The starting design was an antibody Fv of 228 residues, modelled against an Asp23 family protein from Kroppenstedtia, or possibly one domain of it.

Target sequence: MGAPEREVQGALEAAVAAAAANTEGIQKVTGCEVEVKSPESLVREGERAVTVRLKMVVEYGANIPEVGKRVAGGVRQTIFRISGWGLSEIVLEVEDVYLPDHTAEEGPEKG

Starting design: VH: EVQLVESGGGLVKPGGSLKLSCAASGFTFSSFYMSWVRQSPEKRLEWVAEVDPDSDDTYYPDTLTGRFTISRDNAKNTLYLEMTSLRSEDTAMYYCASEVGRSSYWGQGTLVTVSA VL: DIVMTQSPSSLAVSVGEKVTMSCRSSQSLGSGGYLINLLAWFQQKPGQSPKMLIYWASKRASGVPDRFTGSGSGTDFTLTISSVQAEDLAVYYCKQDFLPQTFGGGTKLEIK

A model of the two together, with the target as the first chain:
Amino acid sequence: MGAPEREVQGALEAAVAAAAANTEGIQKVTGCEVEVKSPESLVREGERAVTVRLKMVVEYGANIPEVGKRVAGGVRQTIFRISGWGLSEIVLEVEDVYLPDHTAEEGPEKG
Amino acid sequence: EVQLVESGGGLVKPGGSLKLSCAASGFTFSSFYMSWVRQSPEKRLEWVAEVDPDSDDTYYPDTLTGRFTISRDNAKNTLYLEMTSLRSEDTAMYYCASEVGRSSYWGQGTLVTVSA
Amino acid sequence: DIVMTQSPSSLAVSVGEKVTMSCRSSQSLGSGGYLINLLAWFQQKPGQSPKMLIYWASKRASGVPDRFTGSGSGTDFTLTISSVQAEDLAVYYCKQDFLPQTFGGGTKLEIK
Repeated sequence: MGAPEREVQGALEAAVAAAAANTEGIQKVTGCEVEVKSPESLVREGERAVTVRLKMVVEYGANIPEVGKRVAGGVRQTIFRISGWGLSEIVLEVEDVYLPDHTAEEGPEKG
Repeated sequence: EVQLVESGGGLVKPGGSLKLSCAASGFTFSSFYMSWVRQSPEKRLEWVAEVDPDSDDTYYPDTLTGRFTISRDNAKNTLYLEMTSLRSEDTAMYYCASEVGRSSYWGQGTLVTVSA
Repeated sequence: DIVMTQSPSSLAVSVGEKVTMSCRSSQSLGSGGYLINLLAWFQQKPGQSPKMLIYWASKRASGVPDRFTGSGSGTDFTLTISSVQAEDLAVYYCKQDFLPQTFGGGTKLEIK
């Protein structure tokens, strides 16, 4: 994989993880993998060329399907703003549900 | 070649309404986020609205919420901006735009003048 | 909203001179460990729509001459034109790409 592809992919991974973590209903993101269609030089503007896998902990009582839709929307928008590419596929893996009795001082991240 | 051509601007009285159109060509319109950006007579640029490729979500600045509606028709490669309750401060050149991460495409604009 | 402040508001230079202009944001545009700053520079020539010169604070858009250089990070950004040409007469805007997107007030470059 060429150096320019790794630079953009790394920046996308950081931004996508942040977008997901700031989504209402997400307690934290524990994993983020982003793959860009190779070779990057052949990817056209607007092309759905990015796949994302996220591992997340959701807040207790969250509507998981609705949280998933919000995460996917924010991630898709973030990818487009940074790269000009579209999201081809997103896989959301809920690892755990956060128990609220440990959230007295510092609550979950805000979306 | 990417082309964005706005139309529908004109002179309107305060409280009036207008619907702007933007005809797009030279790219796969249904894959792009599309925006409206306006430029005041004082040359200030202000983002006005954005719509995602599938029309599932629209975005507006808080100051314009409820008065402006962005929409798109992907079958016709056309972006719209419906403006209601127009005020003199809405007088501006309205640009259709698409920002594609590392590229930015703008039309030539359509002038909206709100005057009694 | 993130406030973008540009300076100076205008300046005049001769062909061949170096020009530097500033853009400052009220919040970091690369916070959270981003390798990329979500800051773009635009050029608007008289009678034309804006054209992007720089994206991600420092990367030149396609077709933009090497004399245009973007730099800076966080909250402080600079556009430099190393040797101004007559065709560089324009207003230059910075824009941040978080939502809602916001523009600076512009720097007008005049050629003496």

Structures and effects on binding alike came from prediction, so they are plausible estimates and not measurements. Binder residues are marked HC (heavy chain) or LC (light chain) and numbered sequentially along each chain, not by an antibody scheme. Unmarked residues belong to the target.

The Fv sat across the helix bearing R76, Q77, F80 and R81. HC F32, HC Y33 and HC V100 lay against F80, while HC E50 paired with R81 and HC D54 with R48 and R76. HC S103 and HC Y105 hydrogen-bonded to E45 in a neighbouring loop. The light chain reached a helix near the target's N-terminus, with LC I36 on A11, LC W56 on V8 and LC K59 opposite E7. Each trial was made from and compared with the reference, the best design up to that point.

The first trial, HC D54S, was predicted to be deleterious. The aspartate in CDR-H2 had formed salt bridges with R48 and R76, and the serine variant could not be placed reliably on the target. A short, neutral side chain probably left these arginines without an adequate counter-charge.

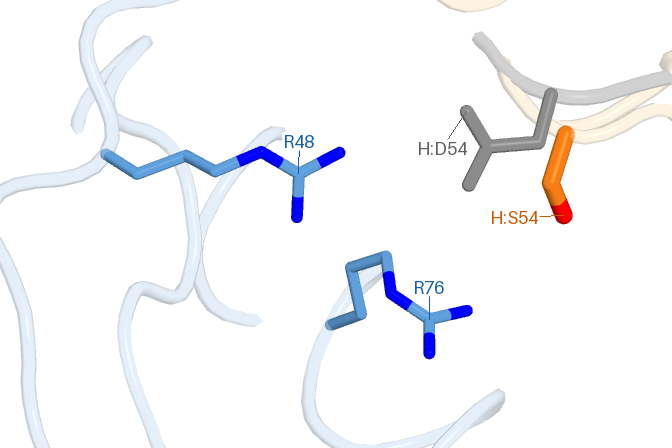
HC D54S beside target R48 and R76, with the old side chain in gray, the new one in orange and target residues in blue. Only one of the repeated predictions is pictured each time, with dashes for its possible hydrogen bonds; the text follows the consensus of the predictions, so the two can differ.

In trial 2, HC F32Y + HC Y33W + HC P53E + LC K59T ranked worse. HC F32 had rested on E45, G46 and F80, and HC Y33 on Q77 and F80, with a hydrogen bond to the Q77 backbone. HC P53 had no consistent contact, and LC K59 had paired with E7. The variant's position was uncertain. Larger rings may have crowded F80, or the lost charge may have mattered, but no single mutation could be blamed.

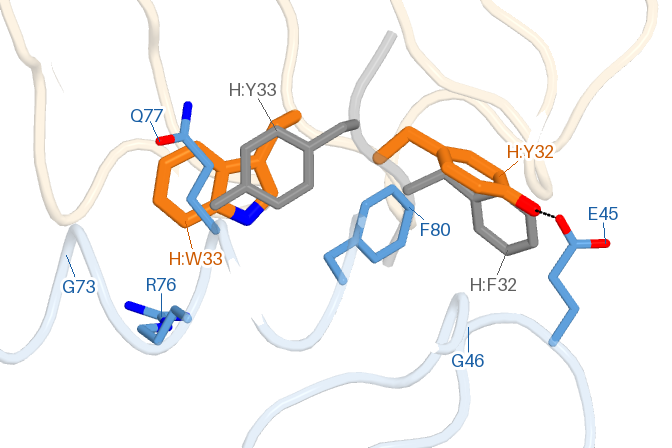
HC Y33W and HC F32Y near target E45, G46, R76, Q77 and F80.

Trial 3, HC V100T, gave a predicted gain and became the reference. Threonine in CDR-H3 lay against F80 and G84 just as valine had, and LC Q101 lost touch with R81. These contacts did not explain the improvement, although threonine offers a hydroxyl on a side chain of nearly the same shape, which might suit a site close to E45.

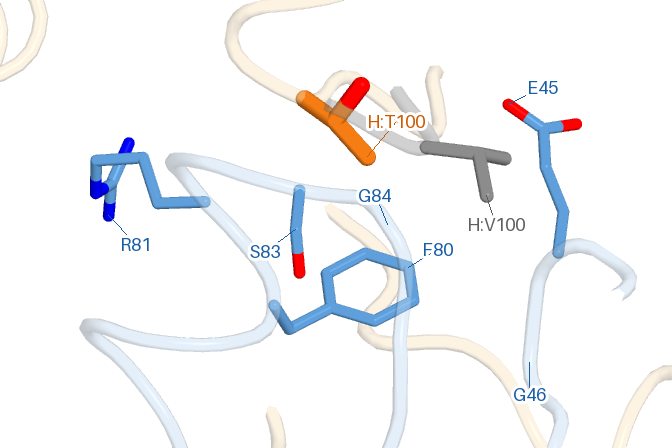
HC V100T among target E45, F80, R81 and G84.

With HC E50L + HC T100V + HC R102Q + LC L99I in trial 4, predicted affinity was much lower. HC E50 had hydrogen-bonded to Q77 and paired with R81, HC T100 had covered F80 and G84, HC R102 had lain on S83 and W85, and LC L99 on Q77 and R81. No dependable arrangement emerged for the variant. Replacing an arginine's acidic partner with leucine was a plausible cost, as was undoing the threonine, but the effects could not be separated.

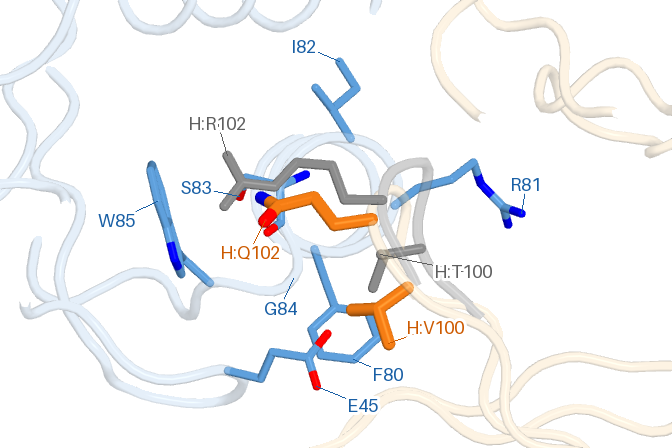
HC T100V and HC R102Q near target F80, S83, G84 and W85, with the variant superimposed on the earlier design's pose.

LC Y34I, in trial 5, was predicted to be neutral and was not kept. The CDR-L1 tyrosine had leaned on G10 and A11, whereas isoleucine made no persistent contact. The ring apparently contributed little there.

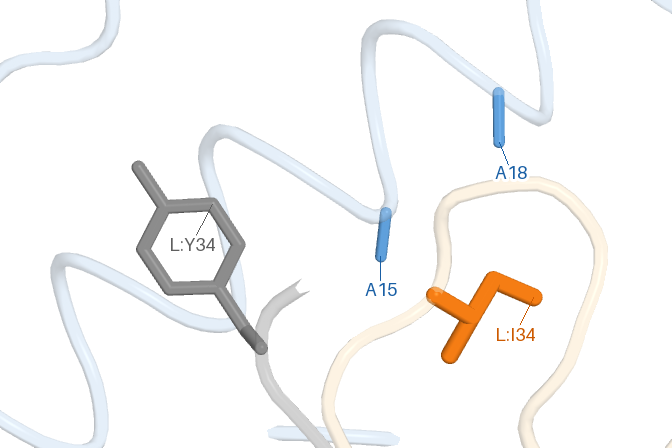
LC Y34I with target A15 and A18, the old binder superimposed on the new pose.

Trial 6, HC T100R, was far less likely to bind, by the model. Threonine had fitted against F80 and G84, and with arginine the complex was no longer well defined. Even with acidic E45 nearby, a long, charged side chain was probably too much for this close-fitting site.

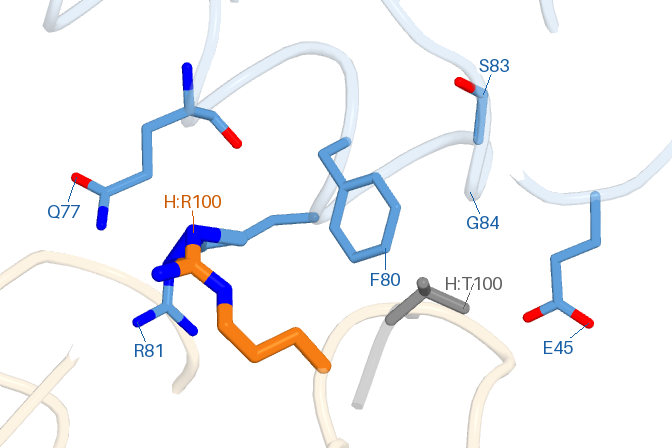
HC T100R among target E45, F80, R81 and G84.

LC D97E left the ranking essentially unchanged in trial 7. The CDR-L3 aspartate had lain against R81 in the reference, and glutamate added a salt bridge and a backbone hydrogen bond to that arginine. The extra contacts brought no predicted benefit, and aspartate stayed.

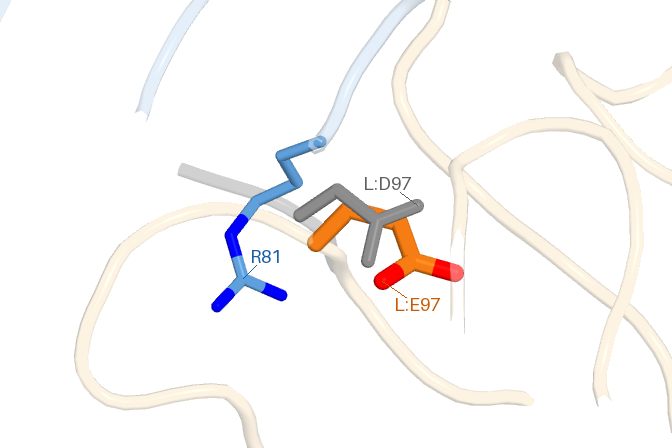
LC D97E beside target R81.

In trial 8, HC G101K produced a large predicted loss. The CDR-H3 glycine had made a backbone-to-backbone hydrogen bond with R81, and the lysine variant had no convincing placement. With the loop this close to the helix, the existing arrangement may have lacked room for a side chain.

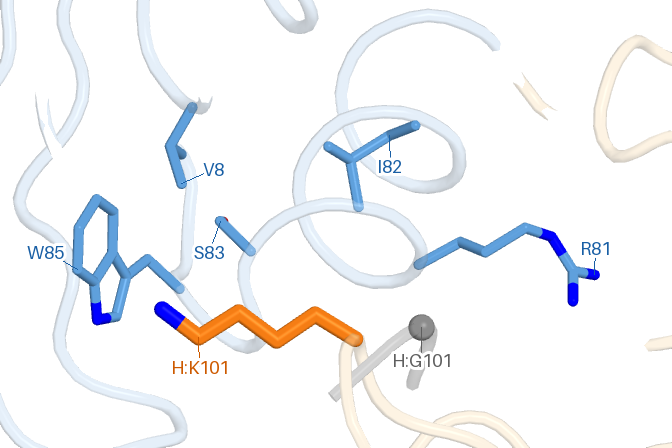
HC G101K near target R81, I82, S83 and W85.

HC S31T, in trial 9, was predicted to make no real difference and was set aside. Both serine and threonine touched G46, so the added methyl group seemed to be accommodated at this edge of CDR-H1 without finding anything new.

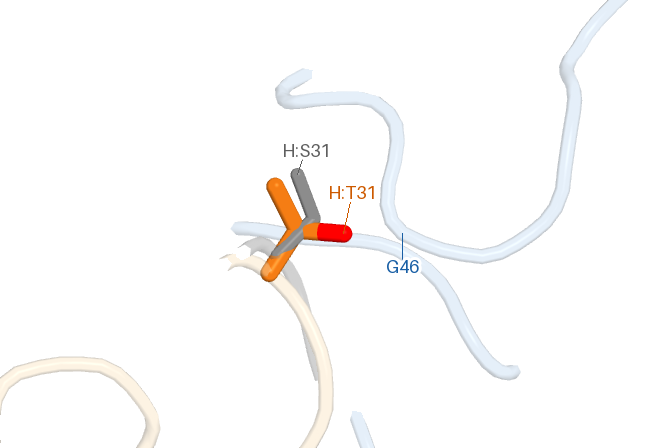
HC S31T beside target G46.

Predicted affinity was lower with HC Y33S in trial 10. Tyrosine had spanned R76, Q77 and F80 and hydrogen-bonded to the Q77 backbone, but serine touched only F80. The surrounding charges rearranged: HC D52 and HC D57 paired with R76, HC D54 switched from R76 to R48, and HC Y105 lost its hydrogen bond to E45. The new salt bridges apparently could not replace the ring's broad coverage of the helix.

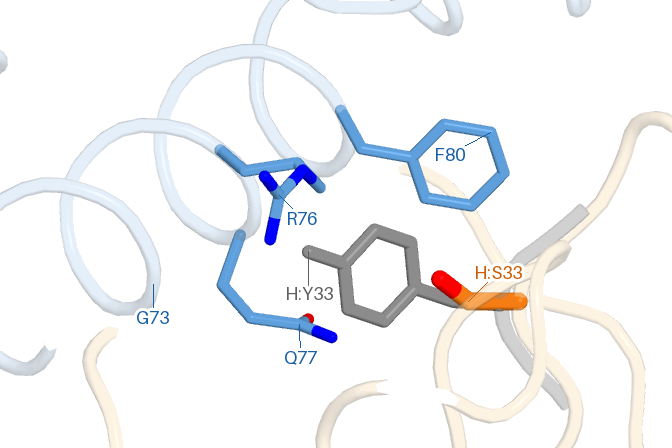
HC Y33S among target G73, R76, Q77 and F80.

Trial 11, HC P53E + HC G101K + LC G33K + LC P100G, ranked better and became the reference. The Fv shifted on the target. HC E53 formed salt bridges with R48 and R76 where proline had made no regular contact. HC K101 gave up the glycine's backbone bond to R81, instead pairing with E40 and resting on S83. LC G100 gained a backbone hydrogen bond to R81 that proline had lacked, while LC K33 found no stable partner in place of the glycine's slight contact with A14.

Elsewhere, HC D52 and HC D57 engaged R76, and HC Y59 bonded to the G73 backbone. HC F32 left G46, HC Y33 lost its bond to the Q77 backbone, and HC E50 no longer paired with R81. HC G101K had been strongly deleterious alone by the model, so its companions, perhaps through the shift, presumably made room for it. The gain could be credited only to the combination.

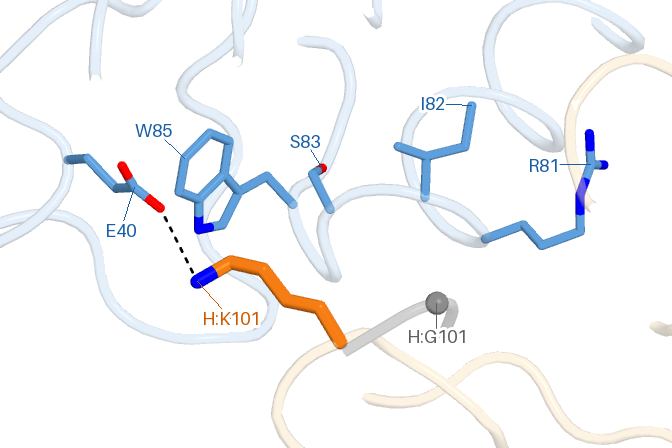
HC G101K near target E40, R81, S83 and W85.

In trial 12, LC G100I was predicted to be strongly deleterious. The backbone hydrogen bond to R81 disappeared and isoleucine made no lasting contact. LC D97 also lost its salt bridge with R81, LC L35 its backbone bond to E7, and LC L99 its contact with N22. Glycine probably allowed a backbone shape needed in the shifted pose, which a branched residue could not easily adopt.

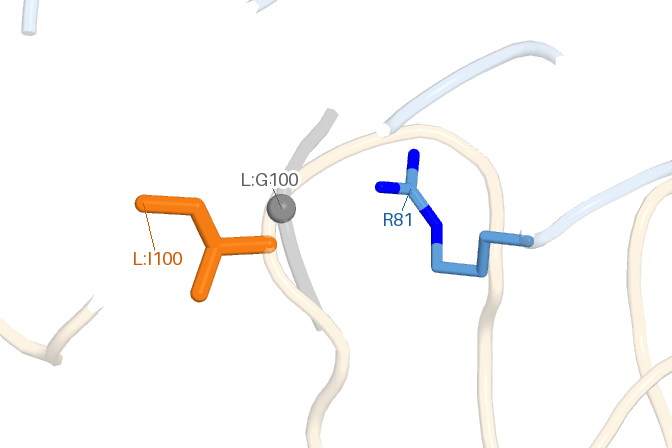
LC G100I beside target R81.

Trial 13, HC T100V, ranked far worse. Threonine had by then gained a hydrogen bond to E45 while still covering F80 and G84, whereas valine only grazed E45. The bonds from HC S103 to E45 and from the LC L35 backbone to E7 were lost too. Because the two residues are so similar in shape, this pointed to the hydroxyl, in agreement with trial 3.

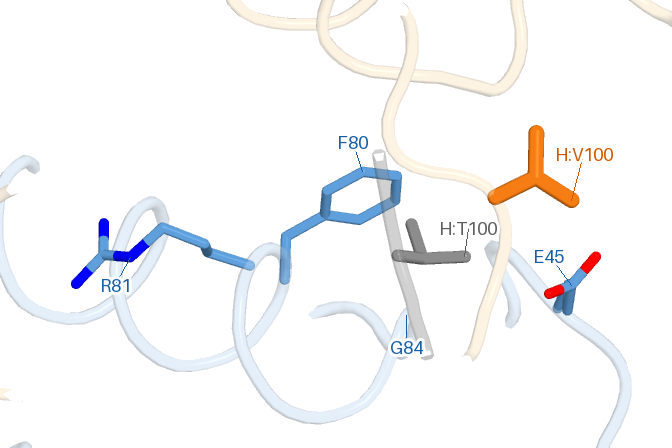
HC T100V among target E45, F80, R81 and G84.

LC Y34S, in trial 14, was more likely to bind, by the model, and was carried forward. Tyrosine had lain along R6, E7 and G10. Serine settled against E7, G10 and A11 and hydrogen-bonded to both the side chain and backbone of E7, while LC K33 gained a salt bridge with E13. A small polar residue probably let the loop approach the helix and form bonds that isoleucine, tried on an earlier reference, could not offer.

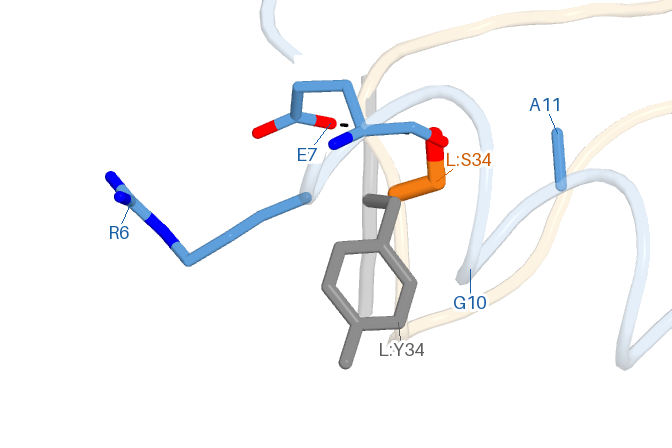
LC Y34S among target R6, E7, G10 and A11.

Trial 15, LC L38G, brought a large predicted loss. Leucine had made a hydrophobic contact with I82, and without it the model could not settle on a binding position. Glycine may have both left a cavity and loosened CDR-L1.

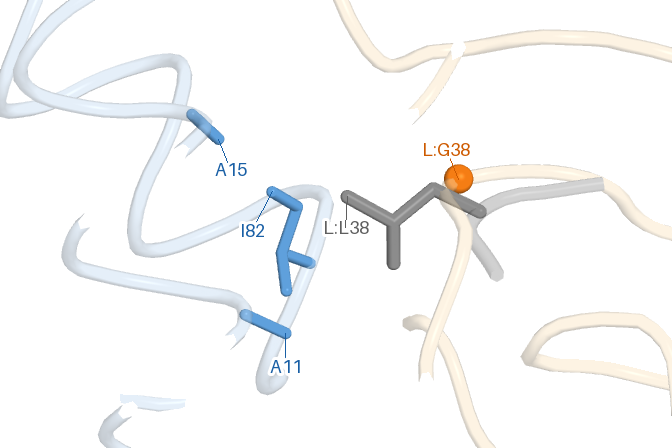
LC L38G near target A11, A15 and I82.

For HC S31H + HC E99Y + HC T100Q + LC D97W in trial 16, predicted affinity was much lower. HC S31 had only brushed G46 and F80, and HC E99 had scarcely reached R81. HC T100, however, had engaged E45, F80 and G84, and LC D97 had held R81 through a salt bridge and a backbone bond. The variant's placement was unreliable. Added bulk and the removal of acids near R81 were both plausible causes, though neither was isolated.

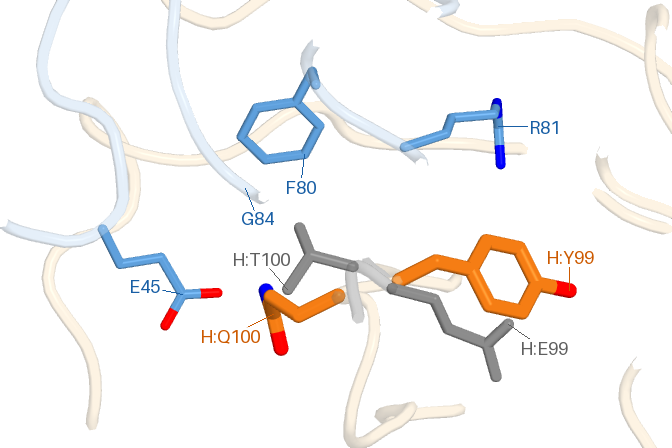
HC T100Q and HC E99Y near target E45, F80, R81 and G84.

In trial 17, LC D97E was again predicted to be neutral and was not retained. Glutamate kept the backbone bond and close contact with R81 but this time lost the salt bridge. HC T100 came to rest against E45, and HC Y33 moved off R76. Together with trial 7, this suggested that either acid would serve, with little depending on that particular salt bridge.

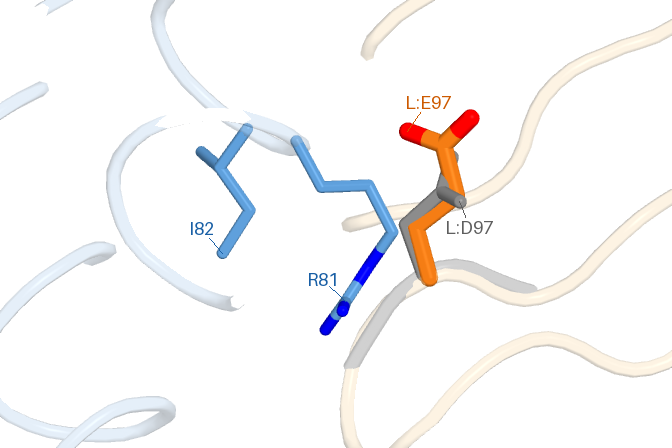
LC D97E beside target R81 and I82.

LC A57G, in trial 18, ranked about level with the reference, which was kept. Neither residue at this CDR-L2 position made sustained contact with the target. HC F32 lost touch with F80 and HC Y33 with R76, without an evident predicted cost.

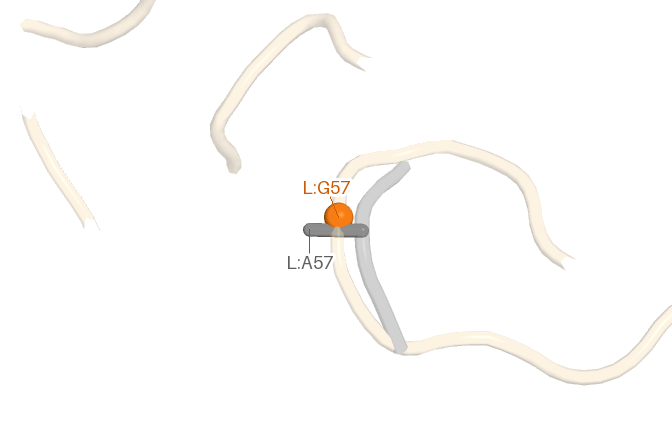
LC A57G, with no target residue close enough to be drawn.

The best design was therefore that of trial 14, carrying HC P53E + HC V100T + HC G101K + LC G33K + LC Y34S + LC P100G. It ranked far better than the start, and its interface was predicted with confidence.

Final design: VH: EVQLVESGGGLVKPGGSLKLSCAASGFTFSSFYMSWVRQSPEKRLEWVAEVDEDSDDTYYPDTLTGRFTISRDNAKNTLYLEMTSLRSEDTAMYYCASETKRSSYWGQGTLVTVSA VL: DIVMTQSPSSLAVSVGEKVTMSCRSSQSLGSGKSLINLLAWFQQKPGQSPKMLIYWASKRASGVPDRFTGSGSGTDFTLTISSVQAEDLAVYYCKQDFLGQTFGGGTKLEIK

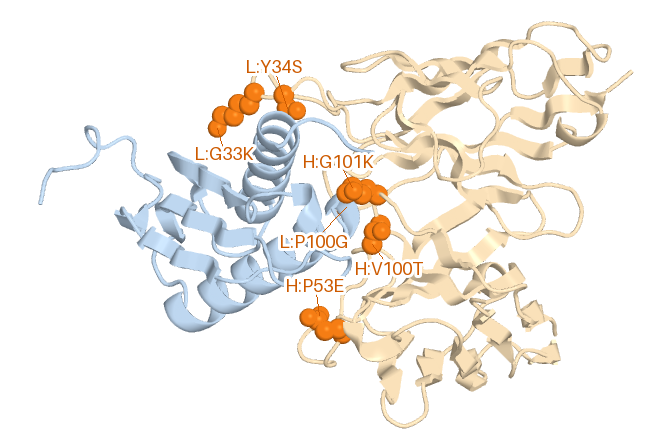
The whole final complex, with the target in pale blue, the binder in pale orange and side chains that differ from the start as orange spheres.

Overall, the predictions favored an acidic CDR-H2 facing the target's arginines, with HC D52, HC E53 and HC D57 at R76 and HC D54 at R48. They favored tyrosine at HC 33 across R76, Q77 and F80, and threonine at HC 100, compact enough for F80 and G84 yet able to bond to E45. Around R81, the preferred arrangement had glycine at LC 100 and either acid at LC 97. The N-terminal helix suited a small hydrogen-bonding residue at LC 34, opposite E7, and I82 suited the hydrophobic leucine at LC 38. Lysine at HC 101 was favored only alongside the mutations that accompanied the shift in pose. The changes to avoid, by the model, were removing the charge at HC 54, stripping the side chain at HC 33 or LC 38, losing the hydroxyl or adding bulk at HC 100, and placing a branched residue at LC 100.